# Substitutions in an antibody Fv modelled against FliS

## The starting interface

The target was the flagellar protein FliS from Nostoc, possibly a single domain of it, and the binder was an antibody Fv. All structures and binding outcomes described here were computed, not measured.

Target sequence: MNDFTQTFLLRQEAQANLDNLVSNLQTIQTLLQEGQSPTIENIIKESIYLIEKIMPNLAFDNALKLTYLVRFLVNCLLDLETISSDTDKINQTIQEITIWHDTVITIFQSN

Starting design: VH: EVQLVESGGDLVKPGGSLKLSCAASRFTVRSVNMSWVRQTPDKRLEWVATIRVISNSIYYPDSVKGRFTISRDNAKNTLYLQMSSLRSEDTAMYYCARENSNSFWYWGQGTSVTVSS VL: DVVMTQTPLSLPVSLGDQASISCRSSQSVLDSDGNSNLHWYLQKPGQSPKVLMYKVSNRFSGVSDRFSGSGSGTDFTLKISRVEAEDLGVYFCSQDLQLPYTFGAGTKLELK

Folding the sequences together gives this model.
């Protein structure tokens, strides 16, 4: 496999990872409203993993924004039981995820 | 709760056209990968179209490529399937589905399309 | 195309029985991250399909722990430890590693 073909395949994989990250952020919101923790935990972990795969391909400013998103997701994961049992915390978390979802879309639409 | 409501299914003659709609609520169709899946009279499931978020890539199986077009209207939060050159083998219940990277996690109730002379 | 083969096509049971459904793919559905992209759906009578299990062994939100999935690569099994009335319907496996996405023909779980 030559370098051009390998670069093309890596770009397609990166686009799929971006699509999945954006989709996962909205899926976390949906699952929080449904009140189920084990699936939420899995999707948060997957989202952190997807960001790790995406970040090396970004300019510094955008990579920095995604480090803050990782911090947010890690905090959600650590506090998930507390968040899931409190309607106000669920709503606050959903609002914060909406902001991050829009931020991610803006990063990748401008590229 | 997530809702997907399909509409526009009808009885049409071979060679005809039909546009299906899928109205979404409690999520934004722009922000997730969306698909159409059909269930034929023998109860088999067949994927027919996907539209992805950031890449805005659109995919079809060979059975419908060139005849079907998936699209979305973000202002109306609605997914569409424009079908043309319809054939008897396109007879099916058509489902709109919200895709997660791990499968089709949310499905609508379906809308019935019958292609018969 | 990846062909998904389910056995049996019909599985009559009594309530409380253990049930086992097989799905085999014509090609490996194992991705580069080591996940098998094999999913299970349940279609109850008169309803649309609903996701049951994703990536072999992960239960979707609200799915009973009576359901378990196993397998890797090409050979997969869904088990129900104690069948209840709410479990009746048609079970489909699917793969989404390669386009086109493909489904098995279904296994109908029904009362004897």
């Amino acid at each position: 496999m030559n370098d051009f073909t390998q670069t093309f395949l890596l770009r397609q994989e990166a686009q799929a990872n971006l699509d999945n990250l954006v989709s996962n952020l909205q899926t976390i919101q949906t699952l929080l409203q449904e009140g189920q923790s084990p699936t939420i935990e899995n999707i948060i972990k997957e989202s952190i993993y997807l960001i790790e795969k995406i970040m090396p391909n970004l300019a510094f400013d955008n990579a920095l924004k995604l480090t803050y998103l990782v911090r947010f997701l890690v905090n959600c994961l650590l506090d998930l039981e507390t968040i899931s049992s409190d309607t106000d915390k669920i709503n606050q978390t959903i609002q914060e995820i909406t902001i991050w979802h829009d931020t991610v879309i803006t990063i990748f639409q401008s590229n | 709760e997530v809702q997907l409501v399909e509409s526009g299914g009808d009885l049409v003659k071979p060679g005809g056209s039909l546009k299906l709609s899928c109205a979404a609520s409690r999520f934004t169709v722009r922000s997730v990968n969306m698909s159409w899946v059909r269930q034929t009279p023998d109860k088999r499931l067949e994927w027919v179209a996907t539209i992805r978020v950031i890449s805005n890539s659109i995919y079809y199986p060979d059975s419908v490529k060139g005849r079907f077009t998936i699209s979305r209207d973000n202002a109306k939060n609605t997914l569409y399937l424009q079908m043309s050159s319809l054939r008897s083998e396109d007879t099916a219940m058509y489902y709109c589905a919200r895709e997660n990277s791990n499968s089709f996690w949310y499905w609508g109730q379906g809308t019935s399309v019958t292609v018969s002379s | 195309d990846v062909v998904m083969t389910q056995t049996p096509l019909s599985l009559p049971v009594s309530l409380g029985d253990q049930a086992s459904i097989s799905c085999r793919s014509s090609q490996s559905v194992l991705d580069s991250d080591g996940n098998s992209n094999l999913h299970w759906y349940l279609q109850k009578p008169g309803q649309s399909p609903k996701v049951l299990m994703y990536k072999v062994s992960n239960r979707f939100s609200g799915v009973s722990d009576r359901f378990s999935g196993s397998g890797s690569g090409t050979d997969f099994t869904l088990k129900i430890s104690r069948v209840e009335a709410e479990d009746l319907g048609v079970y489909f496996c699917s793969q989404d590693l390669q386009l086109p996405y493909t489904f098995g023909a279904g296994t109908k779980l029904e009362l004897k």

Binder residues are marked HC (heavy chain) or LC (light chain), and unmarked residues belong to the target. Numbering is sequential along each chain.

The starting Fv lay across a mostly helical surface. CDR-H2 met D19, V22 and F108, while CDR-H1 reached S23, Q26, H101 and I105. CDR-H3 covered a band running from N20 through T27 and T30 to E34, along with T39, I43 and E46. The light chain bordered this area at T39, N42, Y49 and K53.

## CDR-H2 and CDR-H3

With HC V53S, the predicted interface was far better than that of the starting design. The valine, in CDR-H2, had rested against V22, whereas the serine hydrogen-bonded to the backbone of D19. HC R52 also gained a hydrogen bond to N20. A small hydroxyl side chain probably suited this spot because it could approach the helix and engage its polar atoms. The substitution was carried forward.

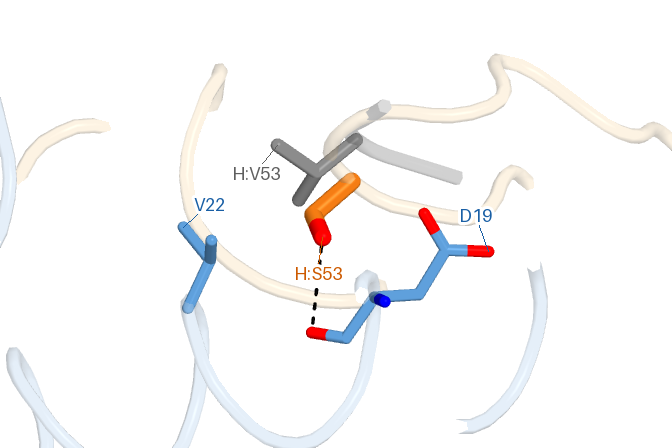
HC V53S is shown with D19 and V22, with the old side chain in gray, the new one in orange and target residues in blue. These views use one predicted model apiece and draw its polar contacts as dashes; the text goes by what most predictions agree on, which may be fewer bonds.

The next variant combined HC I54V, HC S55G and HC S101I, and was predicted to bind far more loosely than the best design so far. HC I54 had lain against L18, V22 and I105, HC S55 had hydrogen-bonded to D19, and HC S101 in CDR-H3 had done so to E46. The variant could not be placed reliably on the target. Shortening a hydrophobic side chain and removing hydroxyls beside acidic residues could each have been costly, but their effects were not separable. The variant was discarded.

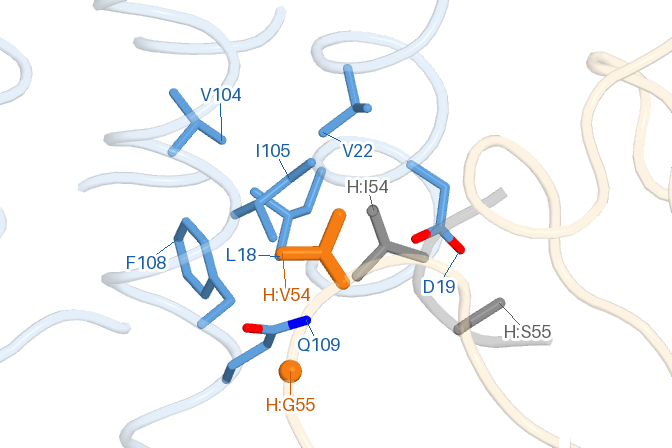
HC I54V and HC S55G are shown with target residues including L18, D19, V22, I105 and F108.

After HC W105S, the predicted affinity was far lower. This CDR-H3 tryptophan had covered T27, T39 and I43, and the serine made no lasting contact. Although nearby residues gained hydrogen bonds, HC N100 lost its bond to N24. Serine was probably too small and polar to cover the methyl groups and hydrocarbon of this patch, and it was not kept.

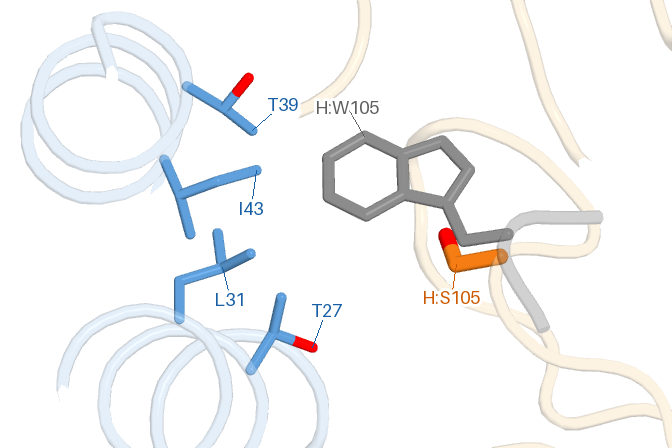
HC W105S is shown with T27, L31, T39 and I43.

## CDR-H1 and the light-chain loops

For HC N33H, the prediction was a gain in binding. The asparagine in CDR-H1 had hydrogen-bonded to N20. Histidine preserved that bond and added contact with D19 and S23, while HC I54 settled against D19 and HC S55 against F108. The imidazole ring seemed to fill more space without giving up polar pairing. This variant became the best design so far.

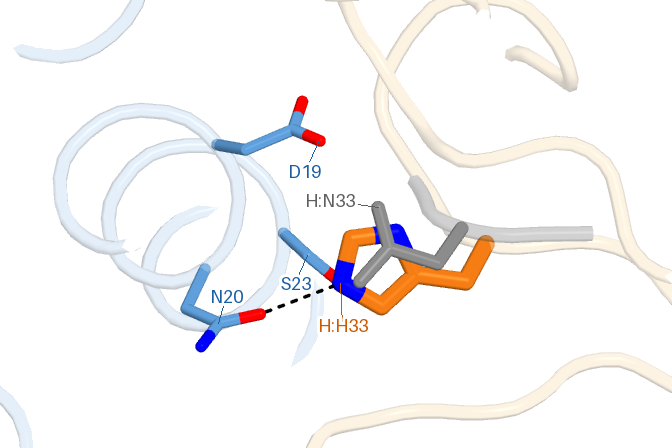
HC N33H is shown with D19, N20 and S23.

Against that design, the LC L99Y variant roughly tied on predicted affinity. Neither leucine nor tyrosine at this CDR-L3 position made steady contact with FliS, so the added ring apparently had nothing to engage. The substitution was not adopted at this step.

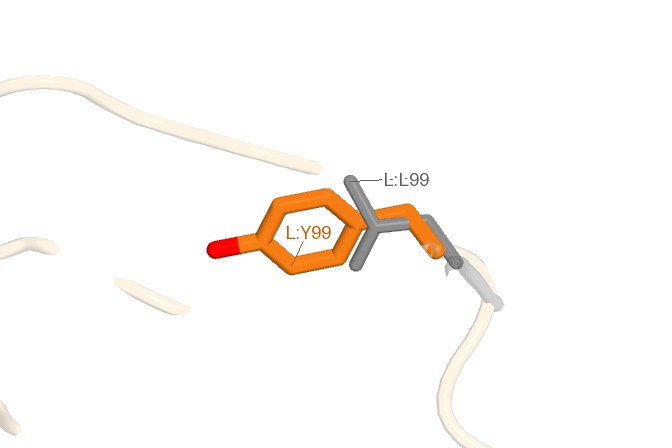
LC L99Y is shown with no target residue close enough to draw.

LC S36T was classed as neutral for predicted affinity. This CDR-L1 position had no persistent target contact before or after the addition of a methyl group, and the serine stayed.

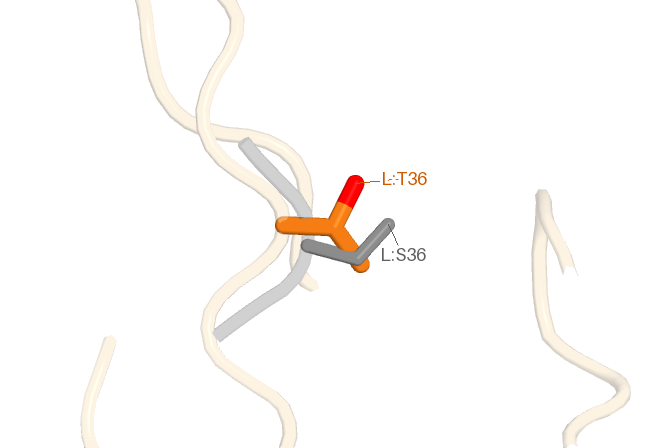
LC S36T is shown with no target residue within drawing range.

## The surface around D19 and Q26

The modelled interface with HC S55K was worse than that of the best design so far. The serine had hydrogen-bonded to D19 through its side chain and backbone, but the lysine retained only the contact with F108. Neighbouring HC I54 also lost its hold on D19. Despite the opposite charges, no salt bridge appeared, suggesting that the aspartate was better served by a short donor held close to the loop. The lysine was rejected.

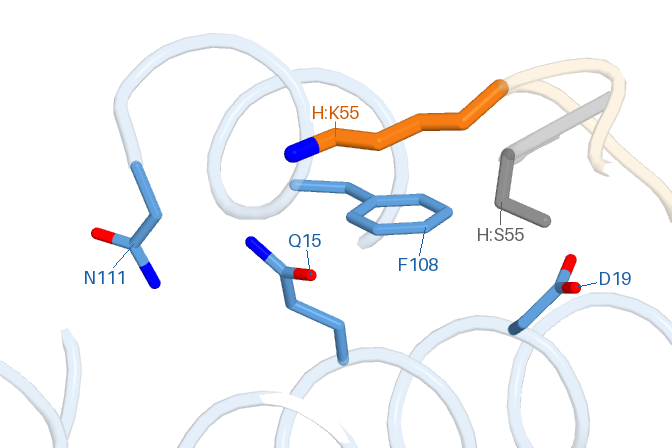
HC S55K is shown with Q15, D19, F108 and N111.

A variant carrying HC V29I, HC V32S and LC N37Y was expected to bind about as tightly as the best design so far. In CDR-H1, HC S32 hydrogen-bonded to Q26, which the valine had only leaned against. The other substituted positions made no steady target contact in either form. Meanwhile, LC D33 lost its hydrogen bond to Y49 and its salt bridge to K53, and HC I54 lost side-chain contact with D19. Gains and losses may have cancelled, and the combination was not kept.

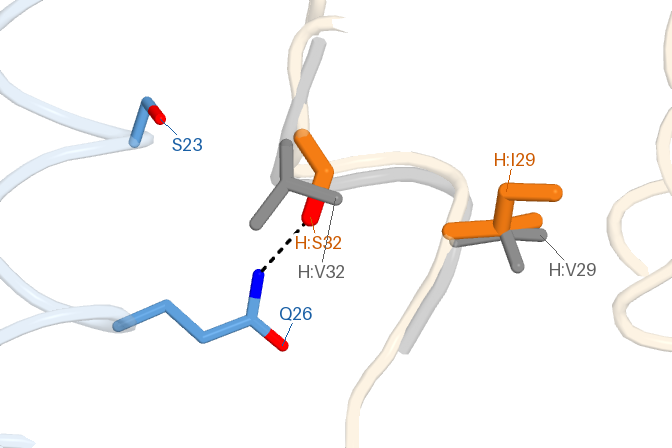
HC V32S and HC V29I are shown with S23 and Q26.

After HC V32S, HC W105F and LC L99Y were made together, the predicted affinity was higher. HC S32 again hydrogen-bonded to Q26, now joined by the backbone of HC S31. HC F105 covered T27, T39 and I43 as the tryptophan had, indicating that a smaller aromatic ring could serve there. LC Y99 remained out of contact, and LC S61 gained a hydrogen bond to S37. This comparison could not assign credit to any one substitution, and all three were carried forward.

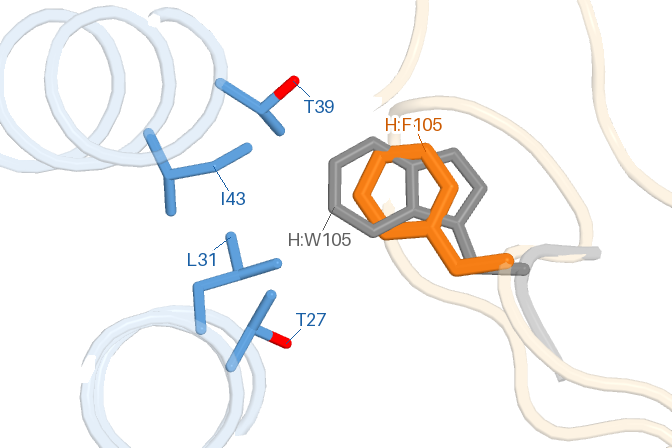
HC W105F is shown with T27, L31, T39 and I43.

## The CDR-H2 edge and the light chain near E46

For HC N56G, the prediction was essentially no change in binding. Neither residue at this CDR-H2 position held a target contact. HC I54 lost its side-chain contact with D19 at no evident cost, and the asparagine was retained.

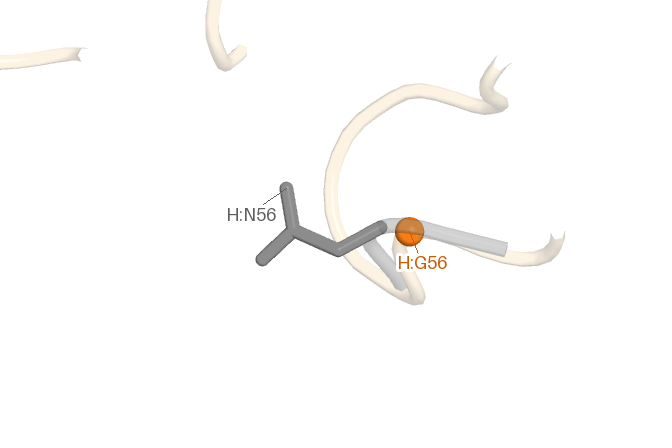
HC N56G is shown with no target residue near enough to draw.

Against the best design so far, the variant with HC T28I, LC Y54R and LC K55Q was about level on predicted affinity. HC I28 kept the hydrogen bond to Q26, which came from the backbone. The framework residue LC Y54 had touched T39 and hydrogen-bonded to N42, whereas arginine only grazed T39, I43 and E46. LC Q55, in CDR-L2, lost the lysine's salt bridge to E46. HC N102 also released E46, and HC F27 left Q26. New hydrogen bonds from HC R98 to T27 and HC N100 to S23 may have compensated, but the contacts did not fully explain the tie. None of these substitutions was adopted.

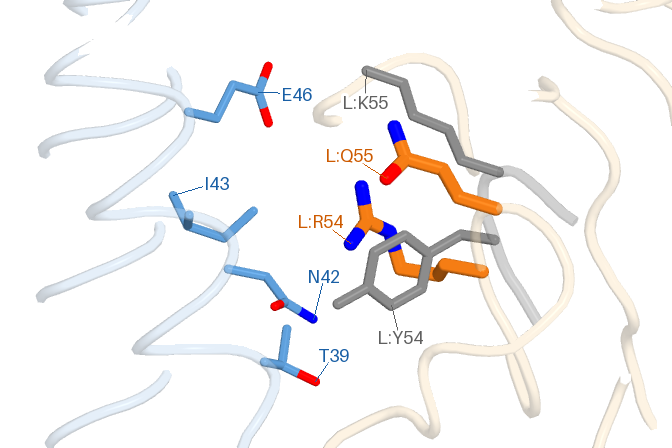
LC Y54R and LC K55Q are shown with T39, N42, I43 and E46.

## Heavy-chain contacts from D19 to E34

The reversion HC S32V was classed as lowering predicted affinity. Valine touched Q26 but could not replace the serine's hydrogen bond, and the backbone bond from HC S31 to Q26 also disappeared. Because this variant isolated the position, it supported a contribution from the serine to the earlier combined gain, probably through pairing with the glutamine. HC S32 was kept.

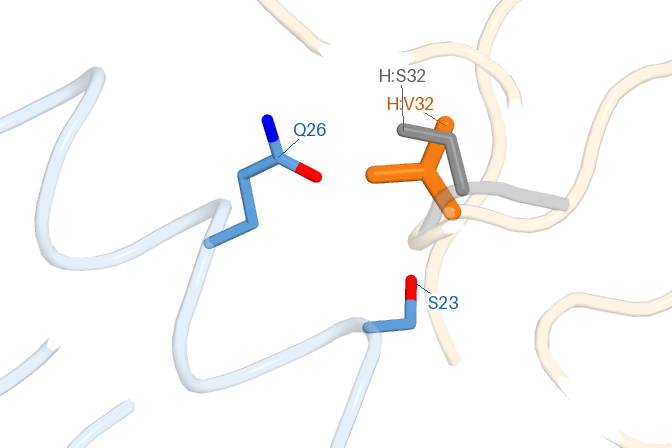
HC S32V is shown with S23 and Q26.

With the reversion HC S53V, the predicted interface was far worse. By this stage the serine hydrogen-bonded to both the backbone and the side chain of D19, whereas valine merely sat against that residue. HC I54 lost side-chain contact with D19, and HC S55 with F108. The result agreed with the first variant in pointing to a need for a small polar group here, and the serine stayed.

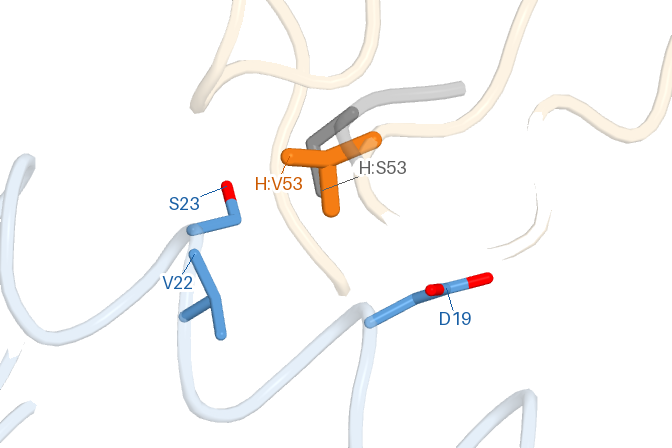
HC S53V is shown with D19, V22 and S23.

The HC F27Q variant was predicted to be a looser binder than the best design so far. The CDR-H1 phenylalanine had lain against Q26, which glutamine scarcely reached. The backbone bond from HC S31 to Q26 was lost, although HC T28 and HC S31 made other contacts with it. Since the ring's contact had lapsed earlier in a variant that tied, the phenylalanine may have mattered partly by supporting the loop's shape. It was retained.

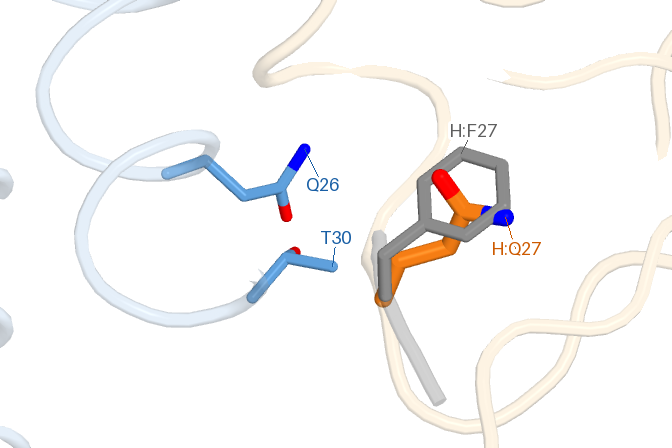
HC F27Q is shown with Q26 and T30.

After HC F27L, HC Y106R and LC K55G, the predicted affinity was far lower. Leucine hardly reached Q26, and glycine removed the salt bridge to E46. In CDR-H3, arginine formed a salt bridge with E34 but gave up the tyrosine's packing against T30 and E34. HC F105 also lost contact with T39 and I43, and LC F60 with L31. The new charge pair apparently could not offset the lost packing, though no single substitution could be blamed. The variant was discarded.

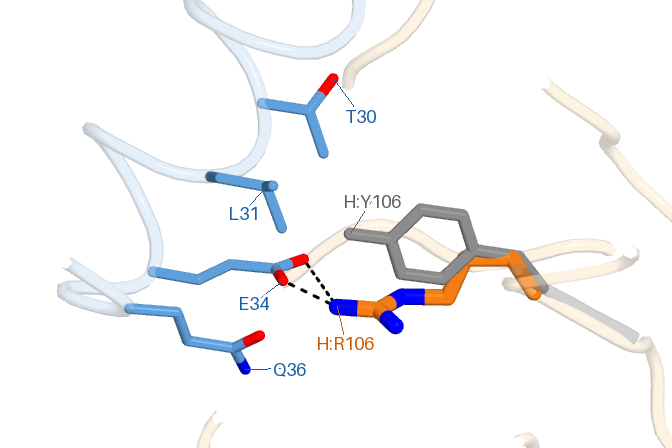
HC Y106R is shown with T30, L31, E34 and Q36.

## The interface as a whole

The best design overall carried HC V32S, HC N33H, HC V53S, HC W105F and LC L99Y. It had a confidently modelled interface and was predicted to bind far better than the starting design.

Final design: VH: EVQLVESGGDLVKPGGSLKLSCAASRFTVRSSHMSWVRQTPDKRLEWVATIRSISNSIYYPDSVKGRFTISRDNAKNTLYLQMSSLRSEDTAMYYCARENSNSFFYWGQGTSVTVSS VL: DVVMTQTPLSLPVSLGDQASISCRSSQSVLDSDGNSNLHWYLQKPGQSPKVLMYKVSNRFSGVSDRFSGSGSGTDFTLKISRVEAEDLGVYFCSQDLQYPYTFGAGTKLELK

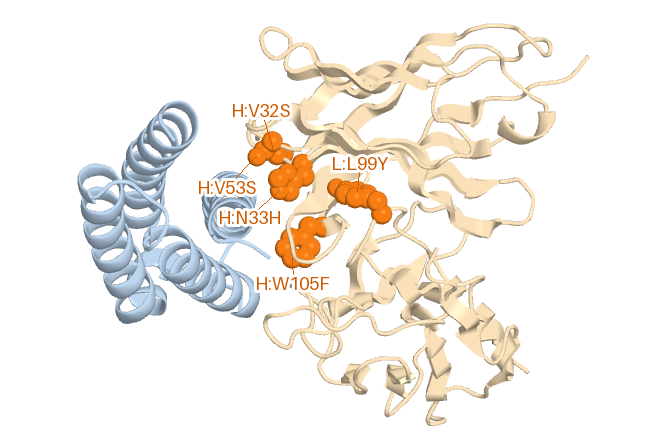
The final complex is shown with the target in pale blue, the binder in pale orange and the side chains that differ from the start as orange spheres.

The predictions favored short hydrogen-bonding side chains along the helix bearing D19 and Q26: serines at HC 53 and HC 55 for D19, and serine at HC 32 for Q26. They also favored histidine at HC 33 against D19, N20 and S23, phenylalanine at HC 27, and an aromatic ring at HC 105 over T27, T39 and I43. HC I54 against V22, I105 and F108, HC S101 at E46, and HC Y106 at T30 and E34 were retained, but were only ever changed in combinations. Substitutions at LC 36, LC 99 and HC 56, which lacked target contact, made little difference.

The predictions argued against valine at HC 32 or HC 53, glutamine at HC 27, and a small polar residue at HC 105. They also gave no support to adding long cationic side chains, such as lysine at HC 55, simply because an acidic target residue lay nearby.